User: Which surface of archaeal TATA-box-binding protein does this antibody Fv cover?

Target: MVKMIRVNVSITNVSAERFWDARKPIPPIKINTNLNLVAVEKKKEDFLEVPFVLTVNYNPSIAQISMKGRAFVTGNKDEVGKIHKDYKEKKPPPPVIVQSISNVVFVESVLISRTLNIPPPIPLPTIPAKKPSEERPSKLDYTA

Starting design: VH: EVTLKESGPALVKPTQTLTLTCTFSGFMLSDLFMGLGWIRQPPGKALEWLANIYWYNLKVYNPSLKNRLTISKDTSKNQVVLTMTNMDPVDTATYYCARSLGEKGLVWGQGTMVTVSS VL: DIQMTQSPSSLSASVGDRVTITCLASEDVSLYLAWYQQKPGKAPKLLIYAASNLQSGVPSRFSGSGSGTDYTLTISSLQPEDFATYYCQQQIGFPLTFGGGTKVEIK

Predicted starting complex, target first:
Amino acid sequence: MVKMIRVNVSITNVSAERFWDARKPIPPIKINTNLNLVAVEKKKEDFLEVPFVLTVNYNPSIAQISMKGRAFVTGNKDEVGKIHKDYKEKKPPPPVIVQSISNVVFVESVLISRTLNIPPPIPLPTIPAKKPSEERPSKLDYTA
Amino acid sequence: EVTLKESGPALVKPTQTLTLTCTFSGFMLSDLFMGLGWIRQPPGKALEWLANIYWYNLKVYNPSLKNRLTISKDTSKNQVVLTMTNMDPVDTATYYCARSLGEKGLVWGQGTMVTVSS
Amino acid sequence: DIQMTQSPSSLSASVGDRVTITCLASEDVSLYLAWYQQKPGKAPKLLIYAASNLQSGVPSRFSGSGSGTDYTLTISSLQPEDFATYYCQQQIGFPLTFGGGTKVEIK
């Protein structure tokens, strides 16, 4: 049976620091999140790896998160060859690889932000607050 | 579910820069994995993908338009912004904001018509 | 770039007809293929993703099949609301590319 490309993502290094005094209210912040796909490394005819680095900066001087990892990609020979050739031509990897990395680094970023007691690096939901018995927890209204 | 609404000028003169804004709302935690992007459709013609952005600021552009496009986001306003420089009458199209979750295809906003003429 | 070729470019059909639209990719797209319906003046609506998976809320008369480079959208019994233009799209590689469309008209 024909199968879609398989992507397995592993985080290999996490570094995070809060600079802002935890006892003080967090001021208005701007969060800059950057993912760098370092390379596309063909290891076998059906296998390649994509090392990546995520950085999250909480400005001004509130906190920083850094993550390094690898996406492990398995596919047929033609798919893997195309992905590697596209990389050599400075083209991005397929959407499925980008999305798979995104899913993992997002979850880990949220967990780390909770550990540091800083806002998660995500867009805040826009919720019409018209219902009298809202089920929203009071601490979910962060600005990201 | 996330809703998407495009805004921007209906009329642009040749050589000007187009700025389009996509505002998203109705956000759920499962929607945090999405890419947001732009697609255009000239009247009576096929769809053309322009660019995607991810919450972690990875940006991907259509290479045929790469030198003219810039995509960015403002998470405090729940917005994604596309700028397209040096507009030409051939760029007349409906411009759509869309979300992407890898293999699951695109979910589209309503679109905004942009006409480029003198 | 992966080129997507749809056929036919247009067709005329009657309510109740079985309609088949084909999409050929210039390269293997490995089931990363979506189908959209677009009515005049409206945004495209997702029908099928991953070649054969029916999007929630889409009637069961729509189905997708195929693999590799060859994909098919089938409407088993055409309804009045199905007169629209249909597009395929690959999602295996950037740039994301669409077929040229198939306009389904009432006969």
């Amino acid at each position: 049976m024909v199968k879609m490309i398989r992507v397995n993502v592993s985080i290999t290094n996490v570094s995070a620091e809060r600079f802002w005094d935890a006892r003080k209210p967090i001021p208005p912040i701007k969060i800059n999140t950057n993912l760098n796909l370092v390379a596309v490394e063909k290891k076998k005819e059906d296998f390649l790896e994509v090392p990546f680095v995520l950085t999250v900066n909480y400005n001004p001087s509130i906190a920083q998160i850094s993550m390094k990892g690898r996406a492990f990609v398995t596919g047929n020979k033609d798919e893997v060859g195309k992905i590697h050739k596209d990389y050599k031509e400075k083209k991005p990897p397929p959407p499925v690889i980008v999305q798979s990395i995104s899913n993992v680094v997002f979850v880990e970023s949220v967990l780390i932000s909770r550990t540091l007691n800083i806002p998660p690096p995500i867009p805040l939901p826009t919720i019409p607050a018209k219902k009298p018995s809202e089920e929203r927890p009071s601490k979910l209204d962060y600005t990201a | 579910e996330v809703t998407l609404k495009e805004s921007g000028p209906a009329l642009v003169k040749p050589t000007q820069t187009l700025t389009l804004t996509c505002t998203f709302s109705g956000f759920m935690l499962s929607d945090l994995f999405m890419g947001l992007g732009w697609i255009r459709q000239p009247p009576g013609k096929a769809l053309e993908w322009l660019a995607n952005i991810y919450w972690y600021n990875l940006k991907v552009y259509n290479p045929s338009l790469k030198n003219r496009l810039t995509i960015s986001k403002d998470t405090s306003k729940n917005q994604v912004v596309l700028t397209m420089t040096n507009m030409d009458p051939v760029d007349t199209a409906t411009y759509y904001c869309a979300r992407s979750l890898g293999e699951k295809g695109l979910v589209w906003g309503q679109g905004t018509m942009v006409t480029v003429s003198s | 770039d992966i080129q997507m070729t749809q056929s036919p470019s247009s067709l005329s059909a009657s309510v109740g007809d079985r309609v088949t639209i084909t999409c050929l990719a210039s390269e293997d797209v490995s089931l990363y293929l979506a189908w959209y319906q677009q009515k005049p003046g409206k945004a495209p609506k997702l029908l099928i993703y991953a070649a054969s998976n029916l999007q929630s809320g889409v009637p069961s008369r729509f189905s997708g099949s195929g693999s590799g480079t060859d994909y098919t959208l089938t409407i088993s019994s055409l309804q009045p609301e199905d007169f629209a233009t249909y597009y395929c799209q690959q999602q295996i590689g950037f740039p994301l590319t669409f077929g040229g469309g198939t306009k389904v008209e009432i006969k």

Advisor: It covers a largely hydrophobic helix face, from Pro95 to Val107 of the target, along with a neighboring strand, proline-rich loops and the N-terminus. Numbering is sequential along each chain. All structures and binding effects here are inferred by computation, not observed.

User: What comes of asparagine in place of VH Ser100 together with tryptophan in place of VL Gly93?

Advisor: The serine only grazes target Gln99, and the glycine target Pro95. This mutant is predicted to bind better and becomes the working design. The asparagine remains marginal, while the tryptophan lies against target Glu79, Lys82, Ile83 and Pro94. Burying that ring is a plausible reason, but neither substitution is tested alone.

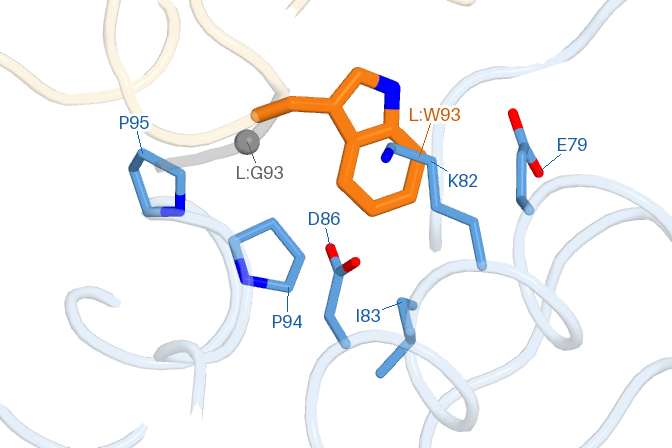
Tryptophan (orange) in place of VL Gly93 (gray), with target residues including Lys82, Ile83 and Pro94 in blue. In every panel, a dashed line is a polar contact in that particular model; the text counts only contacts that most of the models share.

User: And threonine in place of VH Leu32?

Advisor: This CDR-H1 leucine rests on target Phe106, Ile122 and Leu124. The substitution is expected to hurt, so leucine stays. Threonine finds no stable contact, and the Fv shifts, breaking the hydrogen bond from the VH Phe33 backbone to target Gln99. A small polar residue probably suits this greasy patch poorly.

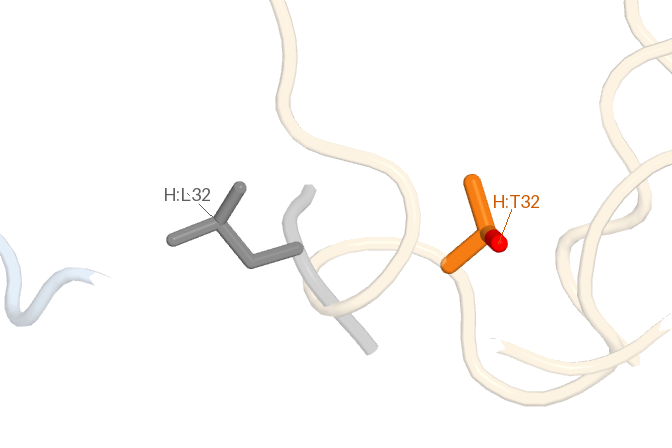
Threonine in place of VH Leu32, with the old binder superimposed on the new pose and no target residue near enough to draw.

User: What about leucine in place of VH Trp55?

Advisor: The tryptophan, in CDR-H2, leans on target Ile122. The modelled interface improves, and leucine joins the working design. It meets target Phe106 as the Fv resettles, with VH Tyr56 reaching target Ser109 and Pro121, and VH Leu58 reaching target Leu35. Some CDR-L1 contacts go, but less bulk may let CDR-H2 sit more snugly.

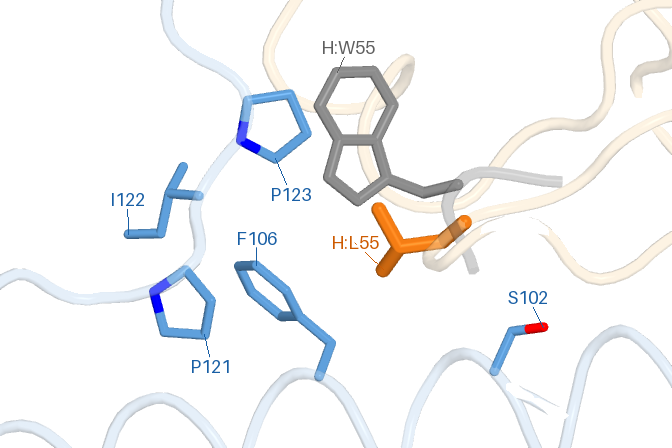
Leucine in place of VH Trp55, beside target Ser102, Phe106 and Ile122.

User: Next door, what does leucine in place of VH Tyr56 do?

Advisor: The tyrosine contacts target Thr33, Leu54, Val105, Phe106 and Pro121, hydrogen-bonds to Ser109, and pairs backbone to backbone with Leu35. The substitution is predicted to be advantageous and is carried forward. Leucine gives up Ser109 but keeps the rest, adding packing against target Leu35 and Ile122 and a backbone hydrogen bond to Thr33. This mostly nonpolar pocket seems to fit a branched hydrocarbon better than a long phenol.

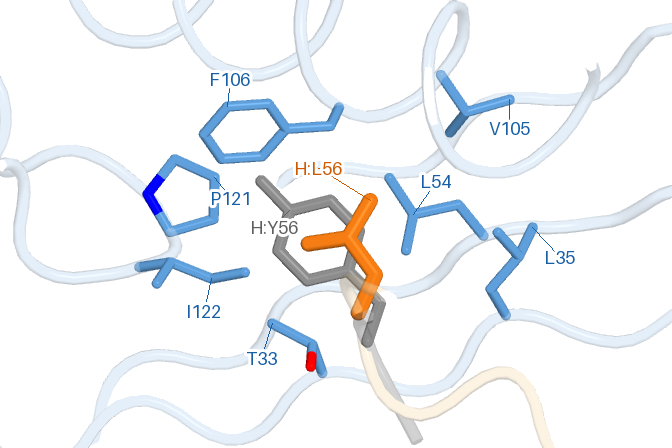
Leucine in place of VH Tyr56, among target Thr33, Leu35, Leu54, Val105 and Phe106.

User: How does phenylalanine in place of VL Tyr32 fare?

Advisor: The tyrosine sits against target Met1. Predicted binding is about the same, and the working design keeps tyrosine. Phenylalanine merely brushes target Val2, suggesting that neither the hydroxyl nor this N-terminal contact contributes much.

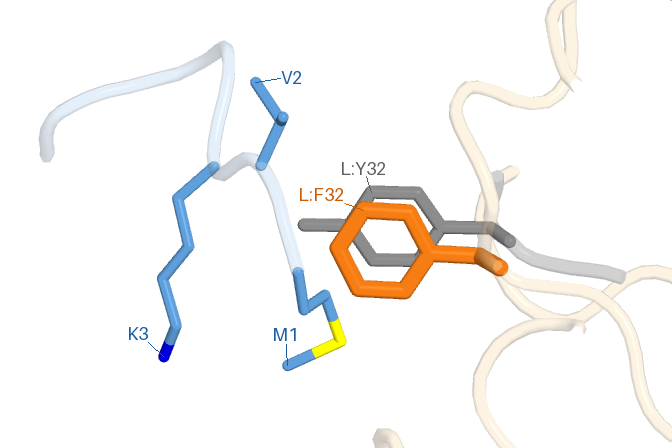
Phenylalanine in place of VL Tyr32, near target Met1, Val2 and Lys3.

User: And glutamine in place of VL Glu27?

Advisor: The glutamate lies along target Lys82 and forms a salt bridge with it. The substitution is predicted to be tolerated, without gain, and is not kept. Glutamine hardly reaches the lysine. Surface salt bridges compete with water, which may explain why this one is dispensable.

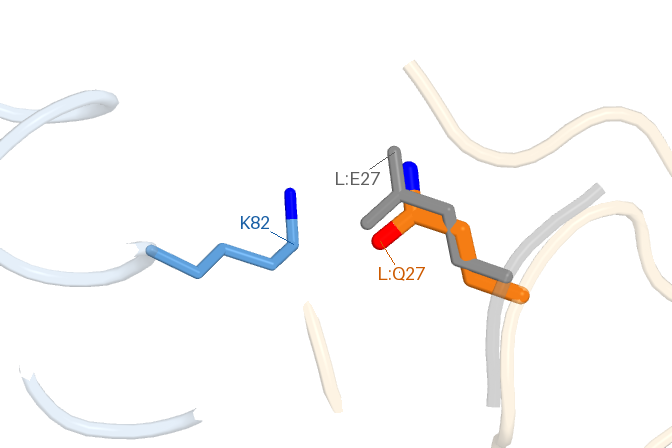
Glutamine in place of VL Glu27, with target Lys82.

User: What happens with methionine in place of VH Leu58?

Advisor: The leucine nestles among target Leu35, Leu37, Val98 and Ser102, between strand and helix. This mutant is predicted to bind far worse and is set aside. Methionine retains those contacts except Ser102, while VH Leu55 loses its backbone hydrogen bond to that serine and VH Leu32 leaves target Pro125. Both side chains are hydrophobic, so leucine's branched shape and lower flexibility probably matter.

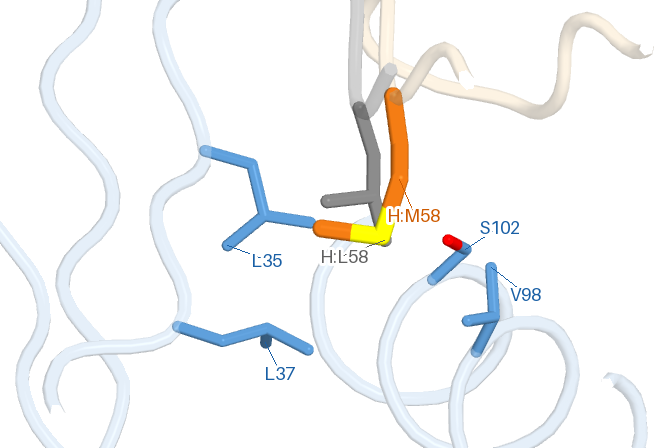
Methionine in place of VH Leu58, with target Leu35, Leu37, Val98 and Ser102.

User: What about leucine in place of VH Tyr54?

Advisor: The tyrosine covers Val98 and Gln99 on the target helix. The modelled interface deteriorates sharply, so tyrosine remains. Leucine reaches only Val98, and the Fv moves, costing CDR-H1 contacts with target Pro125 and its hydrogen bond to Gln99. Tyrosine's longer reach may help set the binding orientation.

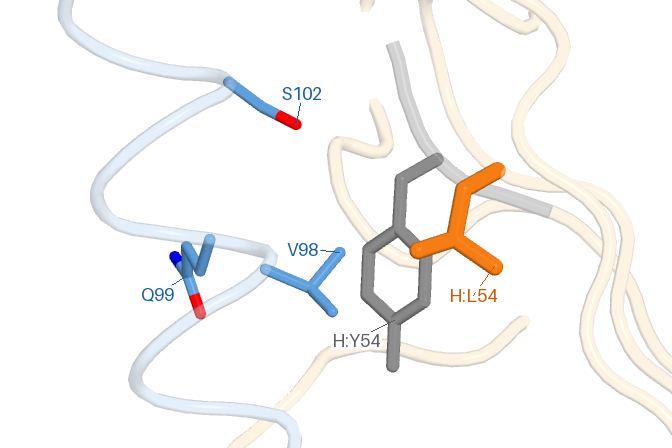
Leucine in place of VH Tyr54, beside target Val98, Gln99 and Ser102.

User: Suppose a mutant has histidine in place of VH Phe33 and phenylalanine in place of VL Tyr32?

Advisor: VH Phe33 contacts target Asn103, Phe106 and Val107, with its backbone bonded to Gln99, and VL Tyr32 touches target Met1. The pair is expected to make little difference and is not adopted. Histidine only skims target Gln99 and Asn103, and the new phenylalanine skims Lys3. Since the VL substitution is neutral alone, histidine appears tolerated too, which the lost contacts do not explain.

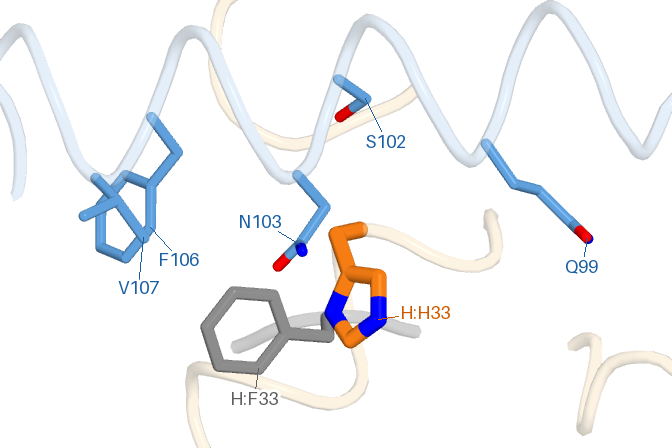
Histidine in place of VH Phe33, with target Gln99, Asn103, Phe106 and Val107.

User: And tryptophan in place of VH Phe27?

Advisor: The phenylalanine rests on target Pro125. The modelled interface is about as good as before, and the working design stands. Tryptophan meets the same proline, while VH Leu32 loses touch with it. The larger ring apparently finds nothing extra to cover.

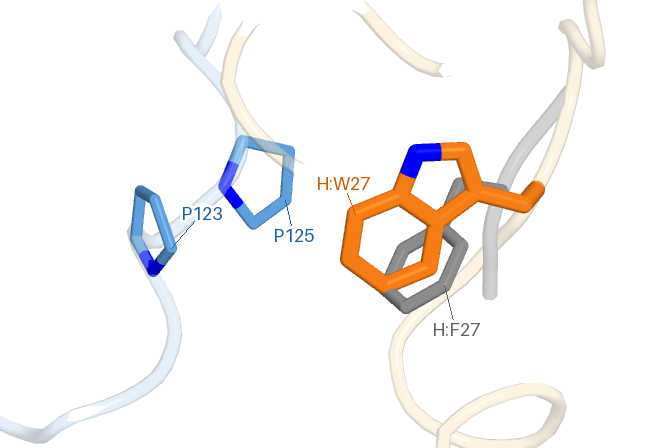
Tryptophan in place of VH Phe27, near target Pro123 and Pro125.

User: What does phenylalanine in place of VH Tyr54 do?

Advisor: This removes just the hydroxyl from the ring lying on target Val98 and Gln99. It is predicted to be severely damaging and is dropped. Like leucine, phenylalanine holds only Val98 and the pose changes. VH Leu55 and Leu56 lose their backbone hydrogen bonds to target Ser102 and Thr33, and new contacts with target Met4 and Glu79 do not compensate. Both replacements lack the hydroxyl, so it probably matters, although no specific hydrogen bond accounts for that.

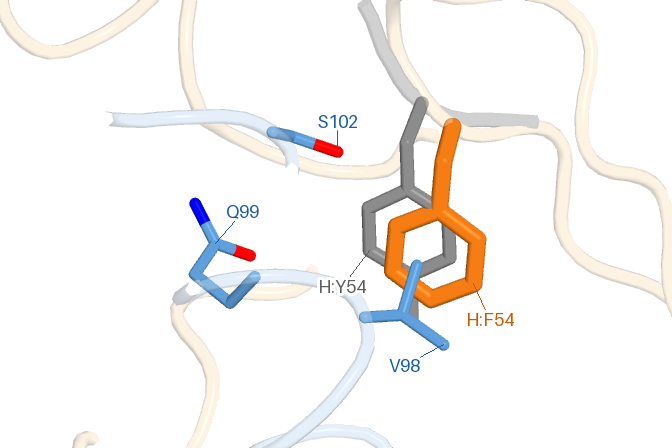
Phenylalanine in place of VH Tyr54, with target Val98, Gln99 and Ser102.

User: How about asparagine in place of VL Ser30?

Advisor: The serine makes glancing contact with target Met1, Val2 and Met4. The substitution is expected neither to help nor to hurt, so serine stays. Asparagine hydrogen-bonds to the Val2 backbone and lies against Met4. The target's N-terminus may be too mobile to reward such contacts.

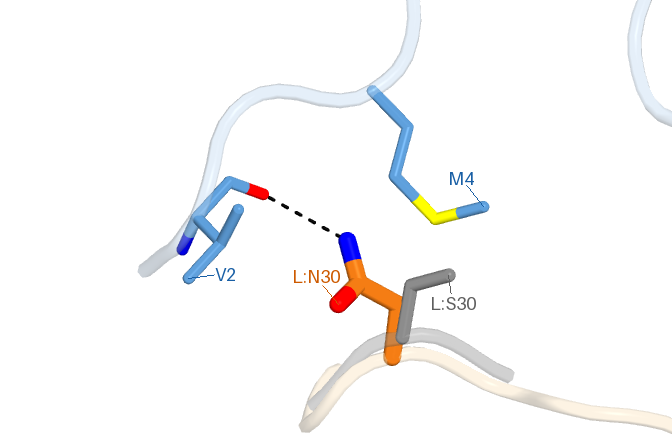
Asparagine in place of VL Ser30, beside target Val2 and Met4.

User: What of valine in place of VH Leu55 combined with tryptophan in place of VL Phe94?

Advisor: The leucine touches target Phe106 and Ile122, and its backbone bonds to Ser102. The phenylalanine covers target Pro92, Pro94 and Pro95. This mutant is predicted to bind worse, and neither substitution is kept. Both new side chains retain the packing, and tryptophan adds a hydrogen bond to the target Pro93 backbone. However, CDR-H2 loses hydrogen bonds to target Ser102 and Thr33. That loosening may be the cause, but it cannot be assigned to either substitution.

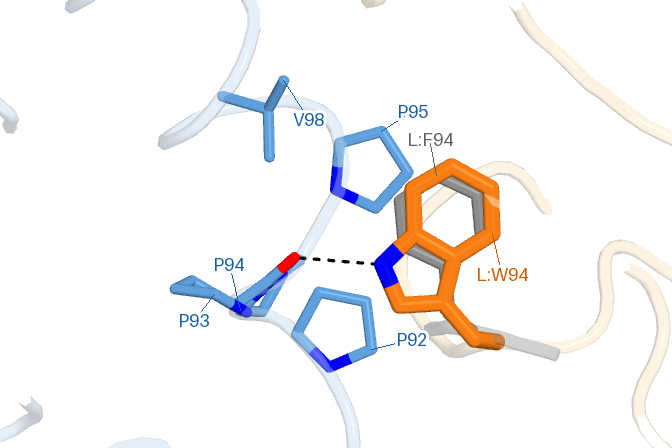
Tryptophan in place of VL Phe94, with target Pro92, Pro93, Pro94 and Pro95.

User: And glutamine in place of VL Pro95?

Advisor: This CDR-L3 proline has only a faint contact with target Lys91. Replacing it is expected to hurt greatly, so it stays. The mutant cannot be placed reliably on the target, leaving no contacts to interpret. Proline restricts the backbone and may hold the loop that presents VL Trp93 and Phe94.

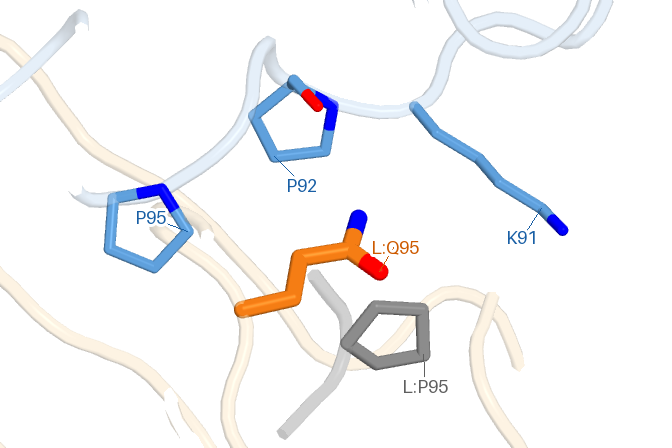
Glutamine in place of VL Pro95, superimposed on the working design's pose, near target Lys91, Pro92 and Pro95.

User: What happens with threonine in place of VH Leu56?

Advisor: The leucine fills the pocket lined by target Thr33, Leu35, Leu54, Val105, Phe106, Pro121 and Ile122. The modelled interface deteriorates, and leucine is retained. Threonine still touches target Leu35, Leu54 and Phe106 and hydrogen-bonds to Ser102, but the backbone bonds to the strand disappear and the Fv shifts. It is probably too small and polar, where tyrosine is somewhat too large.

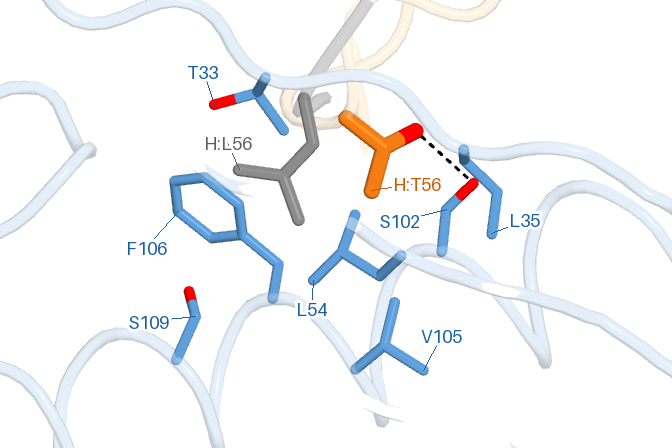
Threonine in place of VH Leu56, among target Leu35, Leu54, Ser102 and Phe106.

User: Which design ranks highest overall?

Advisor: The one with asparagine in place of VH Ser100, leucine in place of both VH Trp55 and VH Tyr56, and tryptophan in place of VL Gly93. It is predicted to bind far better than the start, with a confidently modelled interface.

Its sequence: VH: EVTLKESGPALVKPTQTLTLTCTFSGFMLSDLFMGLGWIRQPPGKALEWLANIYLLNLKVYNPSLKNRLTISKDTSKNQVVLTMTNMDPVDTATYYCARNLGEKGLVWGQGTMVTVSS VL: DIQMTQSPSSLSASVGDRVTITCLASEDVSLYLAWYQQKPGKAPKLLIYAASNLQSGVPSRFSGSGSGTDYTLTISSLQPEDFATYYCQQQIWFPLTFGGGTKVEIK

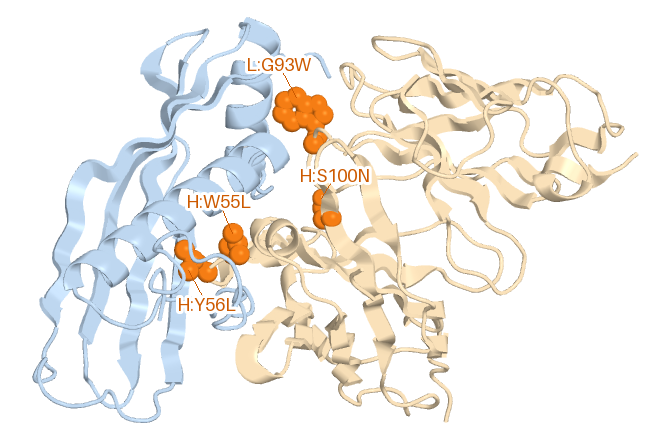
The whole complex, with the target pale blue, the binder pale orange and the side chains that differ from the start as orange spheres.

User: So what does this target want from a binder?

Advisor: The predictions favor a closely fitted CDR-H2 between the target's helix and strand. That means tyrosine, hydroxyl included, at VH 54 and leucines at VH 55, 56 and 58, with backbone hydrogen bonds to target Thr33, Leu35 and Ser102. They also favor leucine at VH 32 against target Phe106, and a CDR-L3 that keeps VL Pro95 and lays aromatic rings over the target's prolines, though VL Trp93 shows its benefit only in the company of VH Asn100.

They disfavor small polar residues at VH 32 and 56, and even conservative replacements at VH 54 and 58. The substitutions tried at VH 27 and 33 and in CDR-L1 leave predicted binding about level, so shape in the hydrophobic center appears to count for more than polar contacts at the rim.